The target is the probable GTP-binding protein EngB, from bacteria.

Target sequence: MNLREVKLVTTAYLPDQLILTGALQVAFAGRSNVGKSSLLNRLFNRKGLAKVSNSPGKTQSVNYFLVNDQIYFVDLPGYGYAKTSAQERRRWQKLLEHYFENSKALAGLAHLIDIRHEPSEHDVLLHEWTAPLVKYHLYVLTKSDKVSRTRQVQAAAALAKQFQIDRESIVSFSAETGDNKHLILQWVSSLMEAKS

Starting antibody Fv (each chain numbered sequentially, with H: for heavy, L: for light and no prefix for the target): VH: QVQLVQSGAEVKKPGASVKVSCKASGYSFDYGSIHWVRQAPGQGLEWMGNIDIQFGDTNYAEKFKNRVTMTRDTSISTAYMELSRLRSDDTAVYYCARSIFEMGFDYWGQGTLVTVSS VL: DIVMTQSPLSLPVTPGEPASISCRSSQNLLRRYGKTRLEWYLQKPGQSPQLLIYKVSNRASGVPDRFSGSGSGTDFTLKISRVEAEDVGVYYCFQRYQDSYTFGQGTKVEIK

Co-folded model of the target and the binder:
């Protein structure tokens, strides 16, 4: 898949602002600071188009990037930021619950996990919750440039065992080197073929 | 277009080894897995094992675990299956197949006939 | 090893009529969080196998909608709503559960 054109077209803060039908969607989720914005900007070949979320004072939202006028790359707000207020956490939870339970256009979820750390409690909960709701998952071990190849193999095997998923559902990725960004784009292309 | 092209037919004696190649084209050969499946004359399909292309680890069927080695060379987009200590009942067509994104064996090689006879 | 048992092993068919093939596993294939990896393949005479169905019920690219898969746990079915002459060959189910990957013994479909 070649990304010729990418536009931020909608930002949703509340459930009634979500796009739930129409063009196919692929969503990106992960813990705050997992490198999701860096991954998206690397895929888009643009600096700063996807913004780091979960900073103090920044309202979390769902951002819809229309790619090639064909498919949405949906940037979900990061989870697990300790300084988030209880009120903001409840709003965020309702927003994501509505999205995952009601989106008819969602084809796949890319779940980002920092390769350097074991999956967090929130990573486990998201996996358990979305496994029956989303037809296609890709698990992206981010920041792969920070560990050896031996550690990458070990991390993938450990994740597959813990999440009870197949190894072919797991890719490593580095925003620093751009390693394996084409695999994520190939995955998106296969989702588009499966739905057509 | 995705294509898996295997090495040509081989005739071997009992006790020898055979190494079958599977060259991939039409996609990036750096992810997913290559599986090896054989079919003896007049028989059904038998899964032998696989290799993960990204990470290089293997999973072998128990029947072949002590005799099979699966490898890949990403620089030439090629997977290999080597079966040692051949017996006459190893006479079969050997297939490679691609598996990515949990979407099944979507592309298969043309098959390689290996004949084991004294 | 998980044994996959197909029924029938031979299935003579009349073109235009429905056909059904059963596949039963020796143990439950339900995964706690993942999808059941149950696949169907057709091997036409003189050809390599070709994928029909993956994850129980998903048609592979280019497979006609007359093919459908269903089932759960230990019992799985491939249905052809209206058989065509090009559908002849041997049909195999295949399961991937943990590190045990196995084919059924095959069902030969032929025109009677």
């Amino acid at each position: 898949m070649n990304l010729r054109e990418v536009k931020l077209v909608t930002t949703a803060y509340l459930p009634d602002q979500l796009i739930l039908t129409g063009a196919l969607q692929v969503a990106f989720a992960g813990r705050s600071n997992v490198g999701k914005s860096s991954l998206l900007n690397r895929l888009f070949n643009r600096k700063g188009l996807a913004k780091v979320s979960n900073s103090p004072g920044k309202t979390q939202s769902v951002n819809y990037f229309l790619v090639n006028d064909q498919i949405y790359f949906v940037d979900l707000p990061g989870y697990g930021y300790a300084k988030t207020s209880a009120q903001e956490r409840r709003r965020w939870q309702k927003l994501l619950e509505h999205y995952f339970e009601n989106s008819k256009a969602l084809a796949g979820l890319a779940h980002l996990i920092d390769i350097r750390h074991e999956p967090s409690e929130h990573d486990v909960l998201l996996h358990e919750w979305t496994a029956p709701l989303v037809k296609y998952h890709l698990y992206v071990l981010t920041k792969s440039d920070k560990v050896s190849r031996t550690r990458q193999v070990q991390a993938a095997a450990a994740l597959a065992k813990q999440f009870q998923i197949d190894r072919e559902s797991i890719v490593s990725f580095s925003a620093e080197t751009g390693d394996n960004k084409h695999l994520i784009l190939q995955w998106v292309s296969s989702l588009m073929e499966a739905k057509s | 277009q995705v294509q898996l092209v295997q090495s040509g037919a081989e005739v071997k004696k009992p006790g020898a080894s055979v190494k079958v190649s599977c060259k991939a084209s039409g996609y990036s050969f750096d992810y997913g897995s290559i599986h090896w499946v054989r079919q003896a004359p007049g028989q059904g399909l038998e899964w032998m094992g696989n290799i993960d292309i990204q990470f290089g680890d293997t999973n072998y069927a128990e029947k072949f675990k002590n005799r099979v080695t699966m490898t890949r060379d990403t620089s030439i987009s090629t997977a290999y299956m080597e079966l040692s200590r051949l017996r006459s009942d190893d006479t079969a067509v050997y297939y490679c197949a691609r598996s990515i994104f949990e979407m099944g064996f979507d592309y298969w090689g043309q098959g390689t006939l290996v004949t084991v006879s004294s | 090893d998980i044994v996959m048992t197909q029924s029938p092993l031979s299935l003579p068919v009349t073109p235009g009529e429905p056909a059904s093939i059963s596949c039963r596993s020796s143990q439950n294939l339900l995964r706690r969080y993942g999808k059941t990896r149950l696949e169907w393949y057709l091997q036409k005479p003189g050809q390599s196998p070709q994928l029909l169905i993956y994850k129980v019920s998903n048609r592979a690219s280019g497979v006609p909608d007359r093919f459908s898969g269903s089932g759960s746990g230990t019992d799985f079915t491939l249905k052809i709503s209206r058989v065509e002459a090009e559908d002849v060959g041997v049909y195999y189910c295949f399961q991937r559960y943990q590190d045990s990957y196995t084919f059924g013994q095959g069902t030969k479909v032929e025109i009677k």

The structures and changes in binding described here are all predictions, not measurements.

## Round 1: CDR-H2, L1 and L2

One would expect the H:Q54L + L:K35N + L:N58D variant to bind more tightly than the starting antibody, and it became the working design. H:L54 traded the glutamine's hydrogen bonds with I170 and S172 for hydrophobic packing against V171 and L183, while its backbone bonded to R149. L:N35 bonded to the K135 backbone, where the lysine had reached those of A131 and V134. L:D58 turned a hydrogen bond with K135 into a salt bridge and also bonded to Y136. Both the packing and the charge pair plausibly helped.

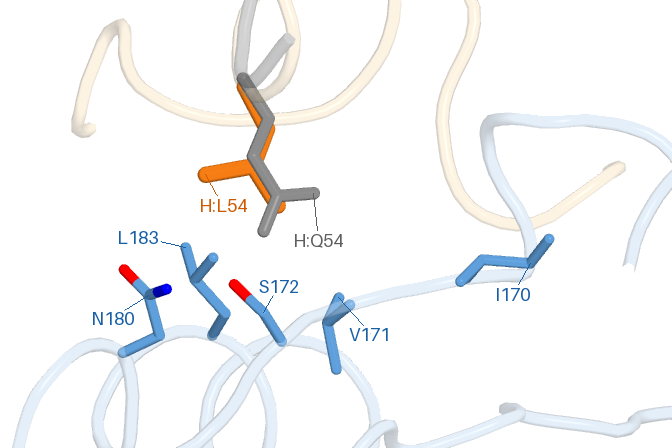
H:Q54L near I170, V171, S172 and L183, with the old side chain gray, the new one orange and target residues blue. Here and below, any dashes link polar atoms that lie close in one sampled model; the text follows the consensus of the predictions, so the two can differ.

## Round 2: H:52 and L:32

H:D52T + L:R32Y was predicted to weaken binding and was dropped. H:D52 had rested against R167, which threonine only grazed, and L:Y32 lost the arginine's faint contact with Q164. H:L54 also slipped off L183. Removing an acid beside R167 may have been the cost, though the swaps were not separated.

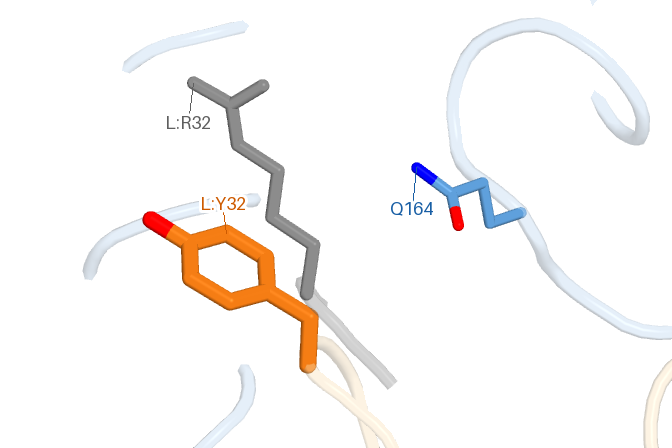
L:R32Y with target residue Q164.

## Round 3: L:33 and L:55

Introducing L:Y33Q + L:K55R left predicted binding intact, and the working design stood. L:Q33 gave up the tyrosine's contacts with E128 and Q164 but stayed against H127, adding a hydrogen bond there. L:R55 kept the lysine's bond to the K135 backbone while shifting its packing from K135 to Y136.

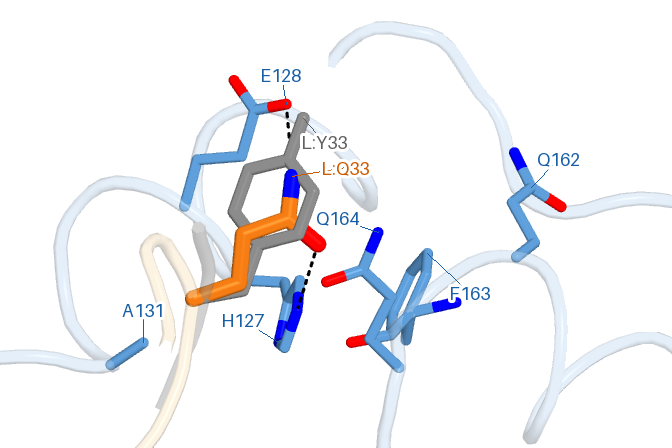
L:Y33Q near H127, E128 and Q164.

## Round 4: H:30 and L:101

The binder carrying H:D30Y + L:Y101D fell far short of the working design in predicted binding. It could not be placed reliably on the target, so its contacts are unknown. H:D30 had hydrogen-bonded to H182, and L:Y101 had lain at the edge of D166. Losing that bond or setting an acid near D166 could each have hurt.

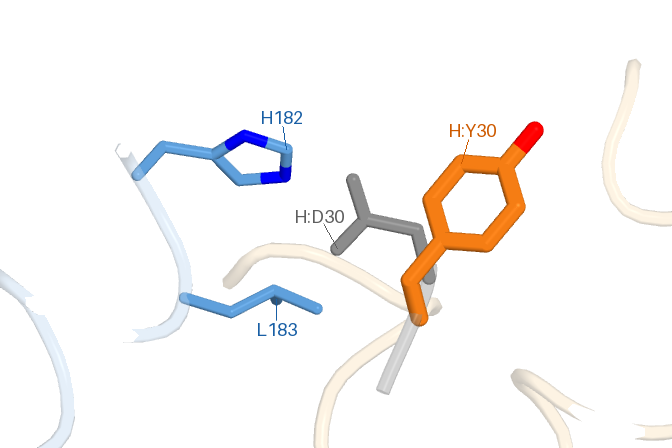
H:D30Y with H182 and L183.

## Round 5: H:55, L:54 and L:57

With H:F55Q + L:Y54E + L:S57M installed, the antibody was modelled as a roughly equivalent binder, and the swaps were not kept. The H:F55 ring had covered Q152, V153, A156 and I170; glutamine retained V153 and hydrogen-bonded to R167. At framework position L:54, glutamate engaged Y136 much as tyrosine had, while L:M57 lost the serine's marginal touch on K135. New polar contacts, including one from L:S61 to the E193 backbone, may have offset the lost packing.

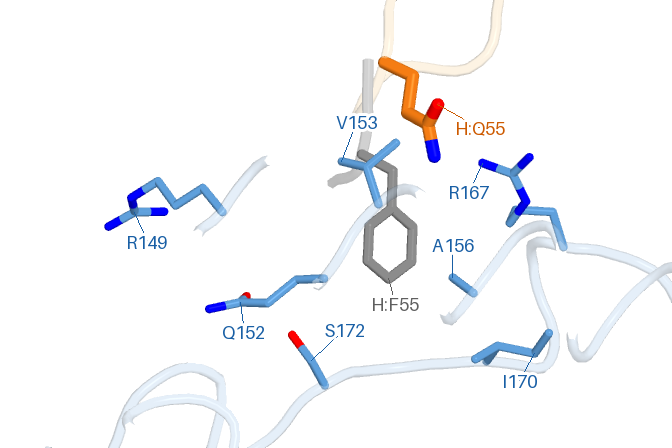
H:F55Q among Q152, V153, A156, R167 and I170.

## Round 6: CDR-H1

The predicted consequence of H:D30H + H:S33R was greatly weakened binding, and both were discarded. H:H30 bonded to R149 instead of H182. H:S33 had only skimmed E168, whereas arginine formed salt bridges with D166 and E168. But the antibody shifted, taking H:L54 off V171 and L183 and H:D52 off R167. The new charge pairs apparently could not repay that disruption.

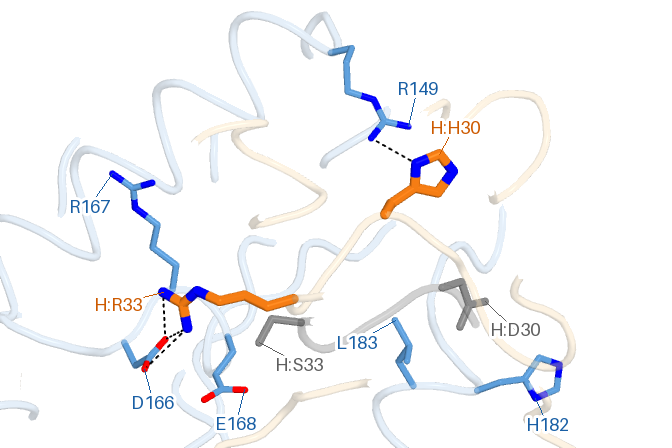
H:D30H + H:S33R with R149, D166, E168 and H182.

## Round 7: L:57 and L:101

One would expect L:S57E + L:Y101I to bind about as tightly as the working design, which stayed in place. Glutamate, like serine, hardly reached K135, and isoleucine lost the tyrosine's slight contact with D166. Both positions seemed peripheral. The tolerated loss of this ring suggests that round 4 suffered from the added acid or from H:D30Y.

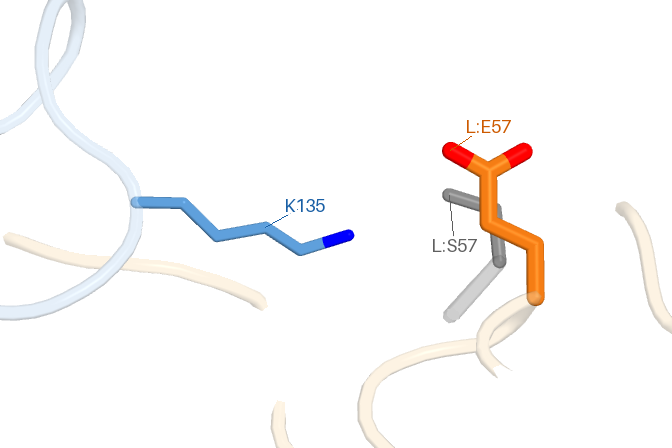
L:S57E with K135.

## Round 8: H:99 and L:58

H:S99E + L:D58S sharply weakened computed binding and was set aside. No dependable bound arrangement emerged, leaving only the old contacts to reason from. H:S99 had hydrogen-bonded to E168, so glutamate there would probably face a like charge. Serine at L:58 could not maintain the salt bridge to K135.

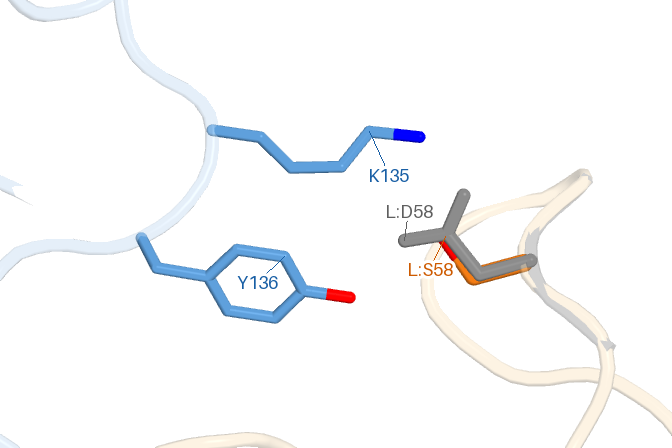
L:D58S near K135 and Y136, with the variant laid onto the earlier design's pose.

## Round 9: H:31 and H:103

Introducing H:Y31F + H:M103L lowered predicted binding, so neither was retained. Without the hydroxyl, H:F31 lost the hydrogen bond to Q186 and lay against E168, I170, V171 and L183. H:M103 had nestled against Y136 and S190, which the shorter, branched leucine scarcely met. Reach may therefore matter at H:103.

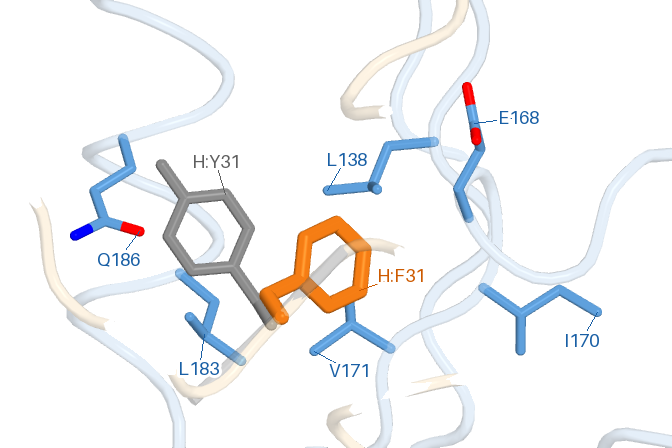
H:Y31F among E168, I170, V171, L183 and Q186.

## Round 10: Position 57 in each chain

The binder carrying H:D57S + L:S57E roughly matched the working design in modelled binding and did not replace it. H:S57 still leaned on R167, though without the aspartate's salt bridge, and L:E57 again stayed at the fringe of K135. That bridge to R167 thus looked dispensable.

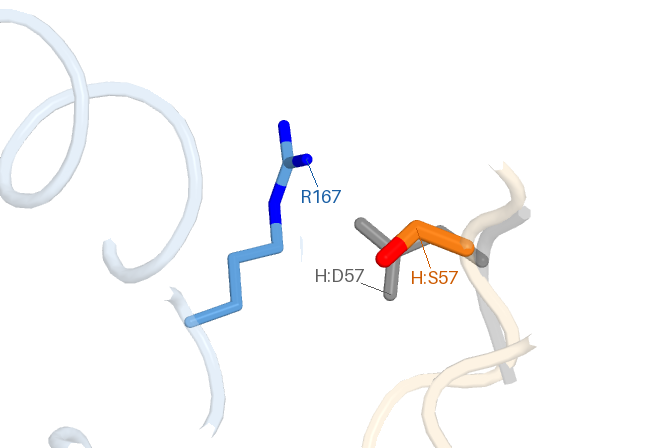
H:D57S beside R167.

## Round 11: H:55, H:57 and L:58

With H:F55G + H:D57E + L:D58E installed, the antibody was predicted to be about as good a binder, and the working design was unchanged. Glycine removed the ring's packing around V153, and H:E57 lost the salt bridge to R167. L:E58 preserved the charge pair with K135 and added packing against Y136. Meanwhile H:L54 reached V153, and H:S28 took over H182 from H:D30. These adjustments only partly explain why losing a whole ring cost so little.

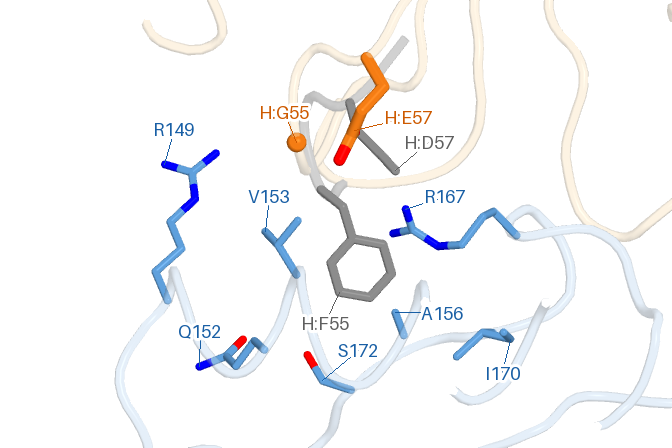
H:F55G + H:D57E near Q152, V153, A156 and R167.

## Round 12: H:31, H:54 and L:35

The computed consequence of H:Y31F + H:L54Q + L:N35Y was essentially preserved binding, and none was carried forward. H:F31 sat as in round 9. H:Q54 exchanged the leucine's packing for a bond to the I170 backbone. L:Y35 gave up the bond to the K135 backbone for one to that of P132, and spread over P132, V134 and K135. The tie hints that H:M103L was the liability in round 9, although L:Y35 could have masked losses here.

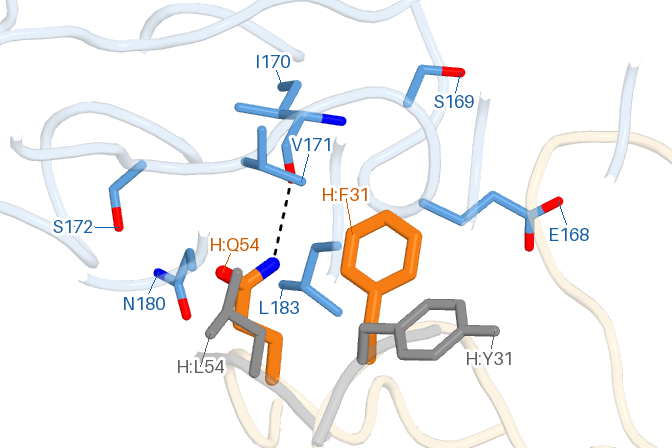
H:Y31F + H:L54Q near E168, I170, V171 and L183.

## Round 13: H:103 and L:33

One would expect H:M103R + L:Y33I to bind more tightly than the working design, and both swaps were adopted. H:R103 kept the methionine's packing against Y136 and hydrogen-bonded to the S190 backbone, a role suited to a long side chain with a polar tip. L:I33 stayed against H127 and E128 but lost Q164 and the hydrogen bond to E128. H:E102 also moved from S169 to Y136 and the H137 backbone. The contacts point toward the CDR-H3 swap, without isolating it.

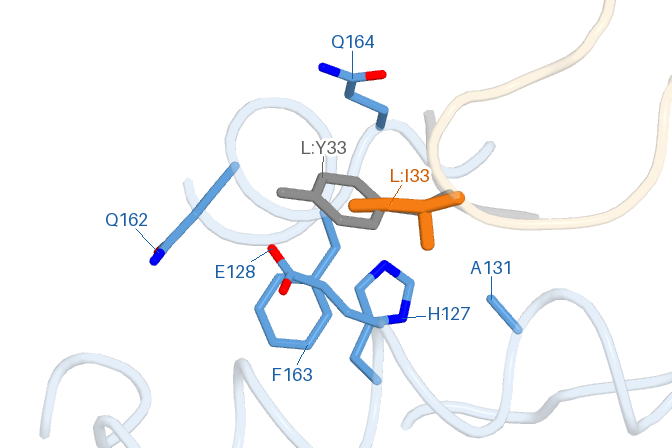
L:Y33I near H127, E128 and Q164.

## Round 14: H:100 and L:58

H:I100L + L:D58N was predicted to weaken binding and was not kept. Either side chain at H:100 merely brushed E168. L:N58 reduced the salt bridge with K135 to a neutral hydrogen bond, and H:E102 came away from Y136. Together with rounds 1, 8 and 11, this suggests a preference for negative charge at L:58.

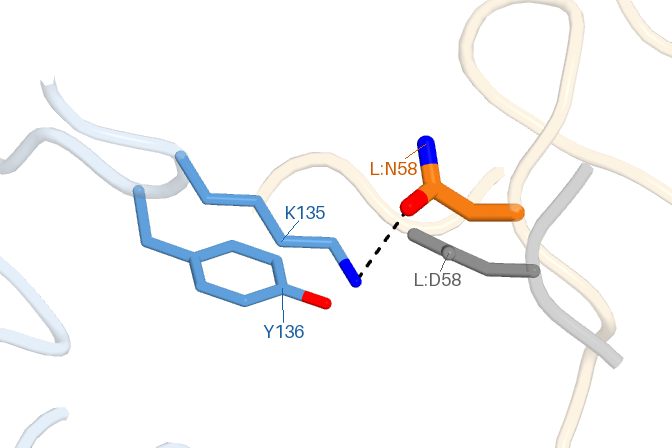
L:D58N beside K135 and Y136.

## Round 15: CDR-L1

Introducing L:L29F + L:I33Y raised predicted binding, giving a new working design. Neither leucine nor phenylalanine at L:29 made lasting contact with the target. The restored L:Y33 rested on Q164, away from the isoleucine's H127 and E128. Elsewhere L:R96 gained a salt bridge to D166, L:Q98 met Q164, and the H:F55 backbone bonded to R149. L:F29 may have acted indirectly by reshaping the light-chain loops, but the contacts do not establish that.

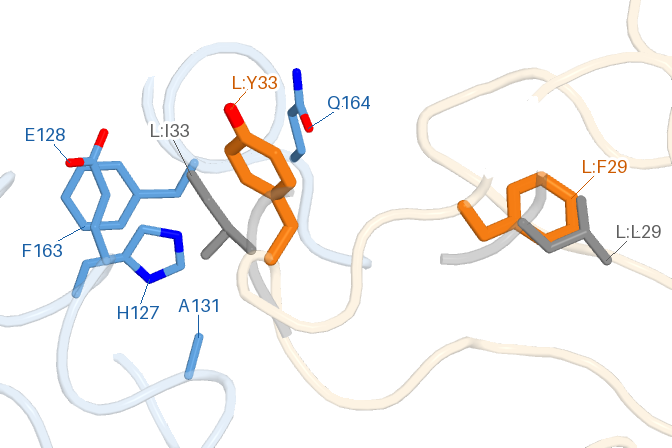
L:L29F + L:I33Y with H127, E128 and Q164.

## Round 16: L:37 and L:97

The binder carrying L:R37H + L:Y97H was about level with the working design in computed binding and was not adopted. L:R37 had paired with D166 and bonded to the Q164 backbone, and L:Y97 had also bonded to Q164. Neither histidine engaged the target consistently. The contacts do not explain the tie.

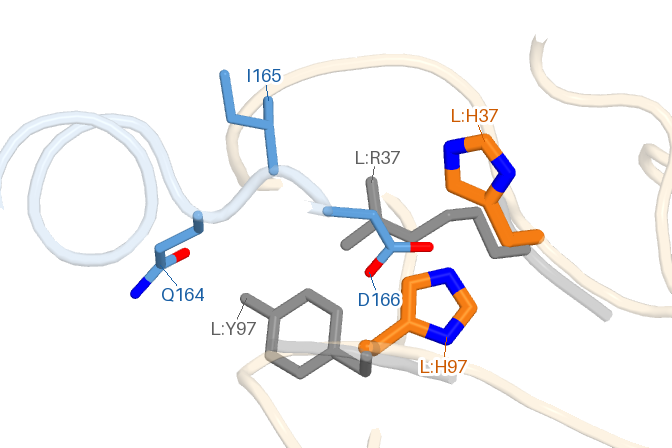
L:R37H + L:Y97H with Q164, I165 and D166.

## Round 17: H:30 and L:33

With H:D30G + L:Y33P installed, the antibody was modelled as an inferior binder, and the working design stood. Glycine lost the hydrogen bond to H182, while proline left Q164 and only glanced off P132. L:K55 also stopped packing against K135. Both swaps alter backbone flexibility, so loop shape may have suffered too.

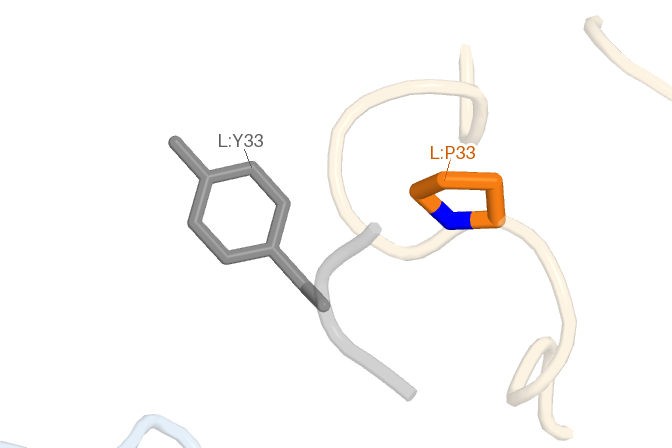
L:Y33P, with the old binder laid onto the new pose and no target residue near enough to draw.

## What EngB wants from a binder

The best design overall came from round 15 and was predicted to bind far better than the start, with a confidently modelled interface. It carried H:Q54L + H:M103R + L:L29F + L:K35N + L:N58D.

Final sequence: VH: QVQLVQSGAEVKKPGASVKVSCKASGYSFDYGSIHWVRQAPGQGLEWMGNIDILFGDTNYAEKFKNRVTMTRDTSISTAYMELSRLRSDDTAVYYCARSIFERGFDYWGQGTLVTVSS VL: DIVMTQSPLSLPVTPGEPASISCRSSQNFLRRYGNTRLEWYLQKPGQSPQLLIYKVSDRASGVPDRFSGSGSGTDFTLKISRVEAEDVGVYYCFQRYQDSYTFGQGTKVEIK

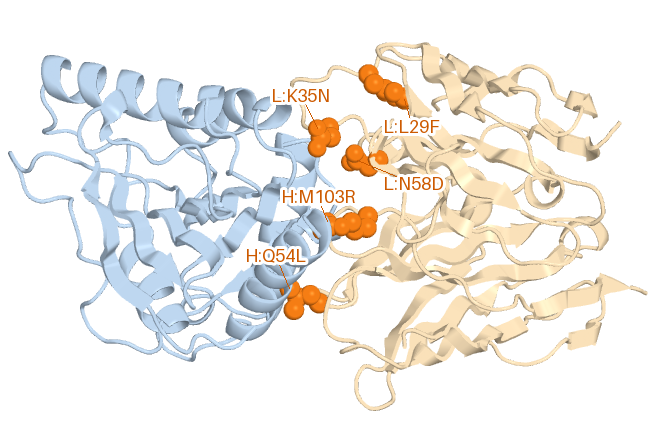
The final complex, with the target pale blue, the binder pale orange and side chains that differ from the start as orange spheres.

Because swaps always came in groups, the preferences at single positions remain inferences. The predictions most consistently favored an acid at L:58, facing K135. They also favored a long side chain at H:103, preferably arginine, spanning Y136 and the S190 backbone. Leucine at H:54 suited the hydrophobic V171 and L183, although glutamine was tolerated in one combination. Aspartate was the safest choice at H:30, beside H182, and at H:52, beside R167.

Around the target's acidic D166 and E168, the favored design offered hydrogen-bond donors and positive charge, through H:Y31, H:S99, the CDR-H3 backbone and L:R96. L:F29 with L:Y33 accompanied added contacts at Q164 and D166. H:F101 lay against Q186, W187 and S190 but was never varied. H:F55, H:D57, L:Y54, L:R37 and L:Y97 made contacts yet were replaceable in the combinations tried.

The predictions disfavored combinations that put acids near D166 or E168, forced a bulky arginine into H:33, shortened H:103 to leucine, placed proline at L:33, or removed the acid from H:30, H:52 or L:58.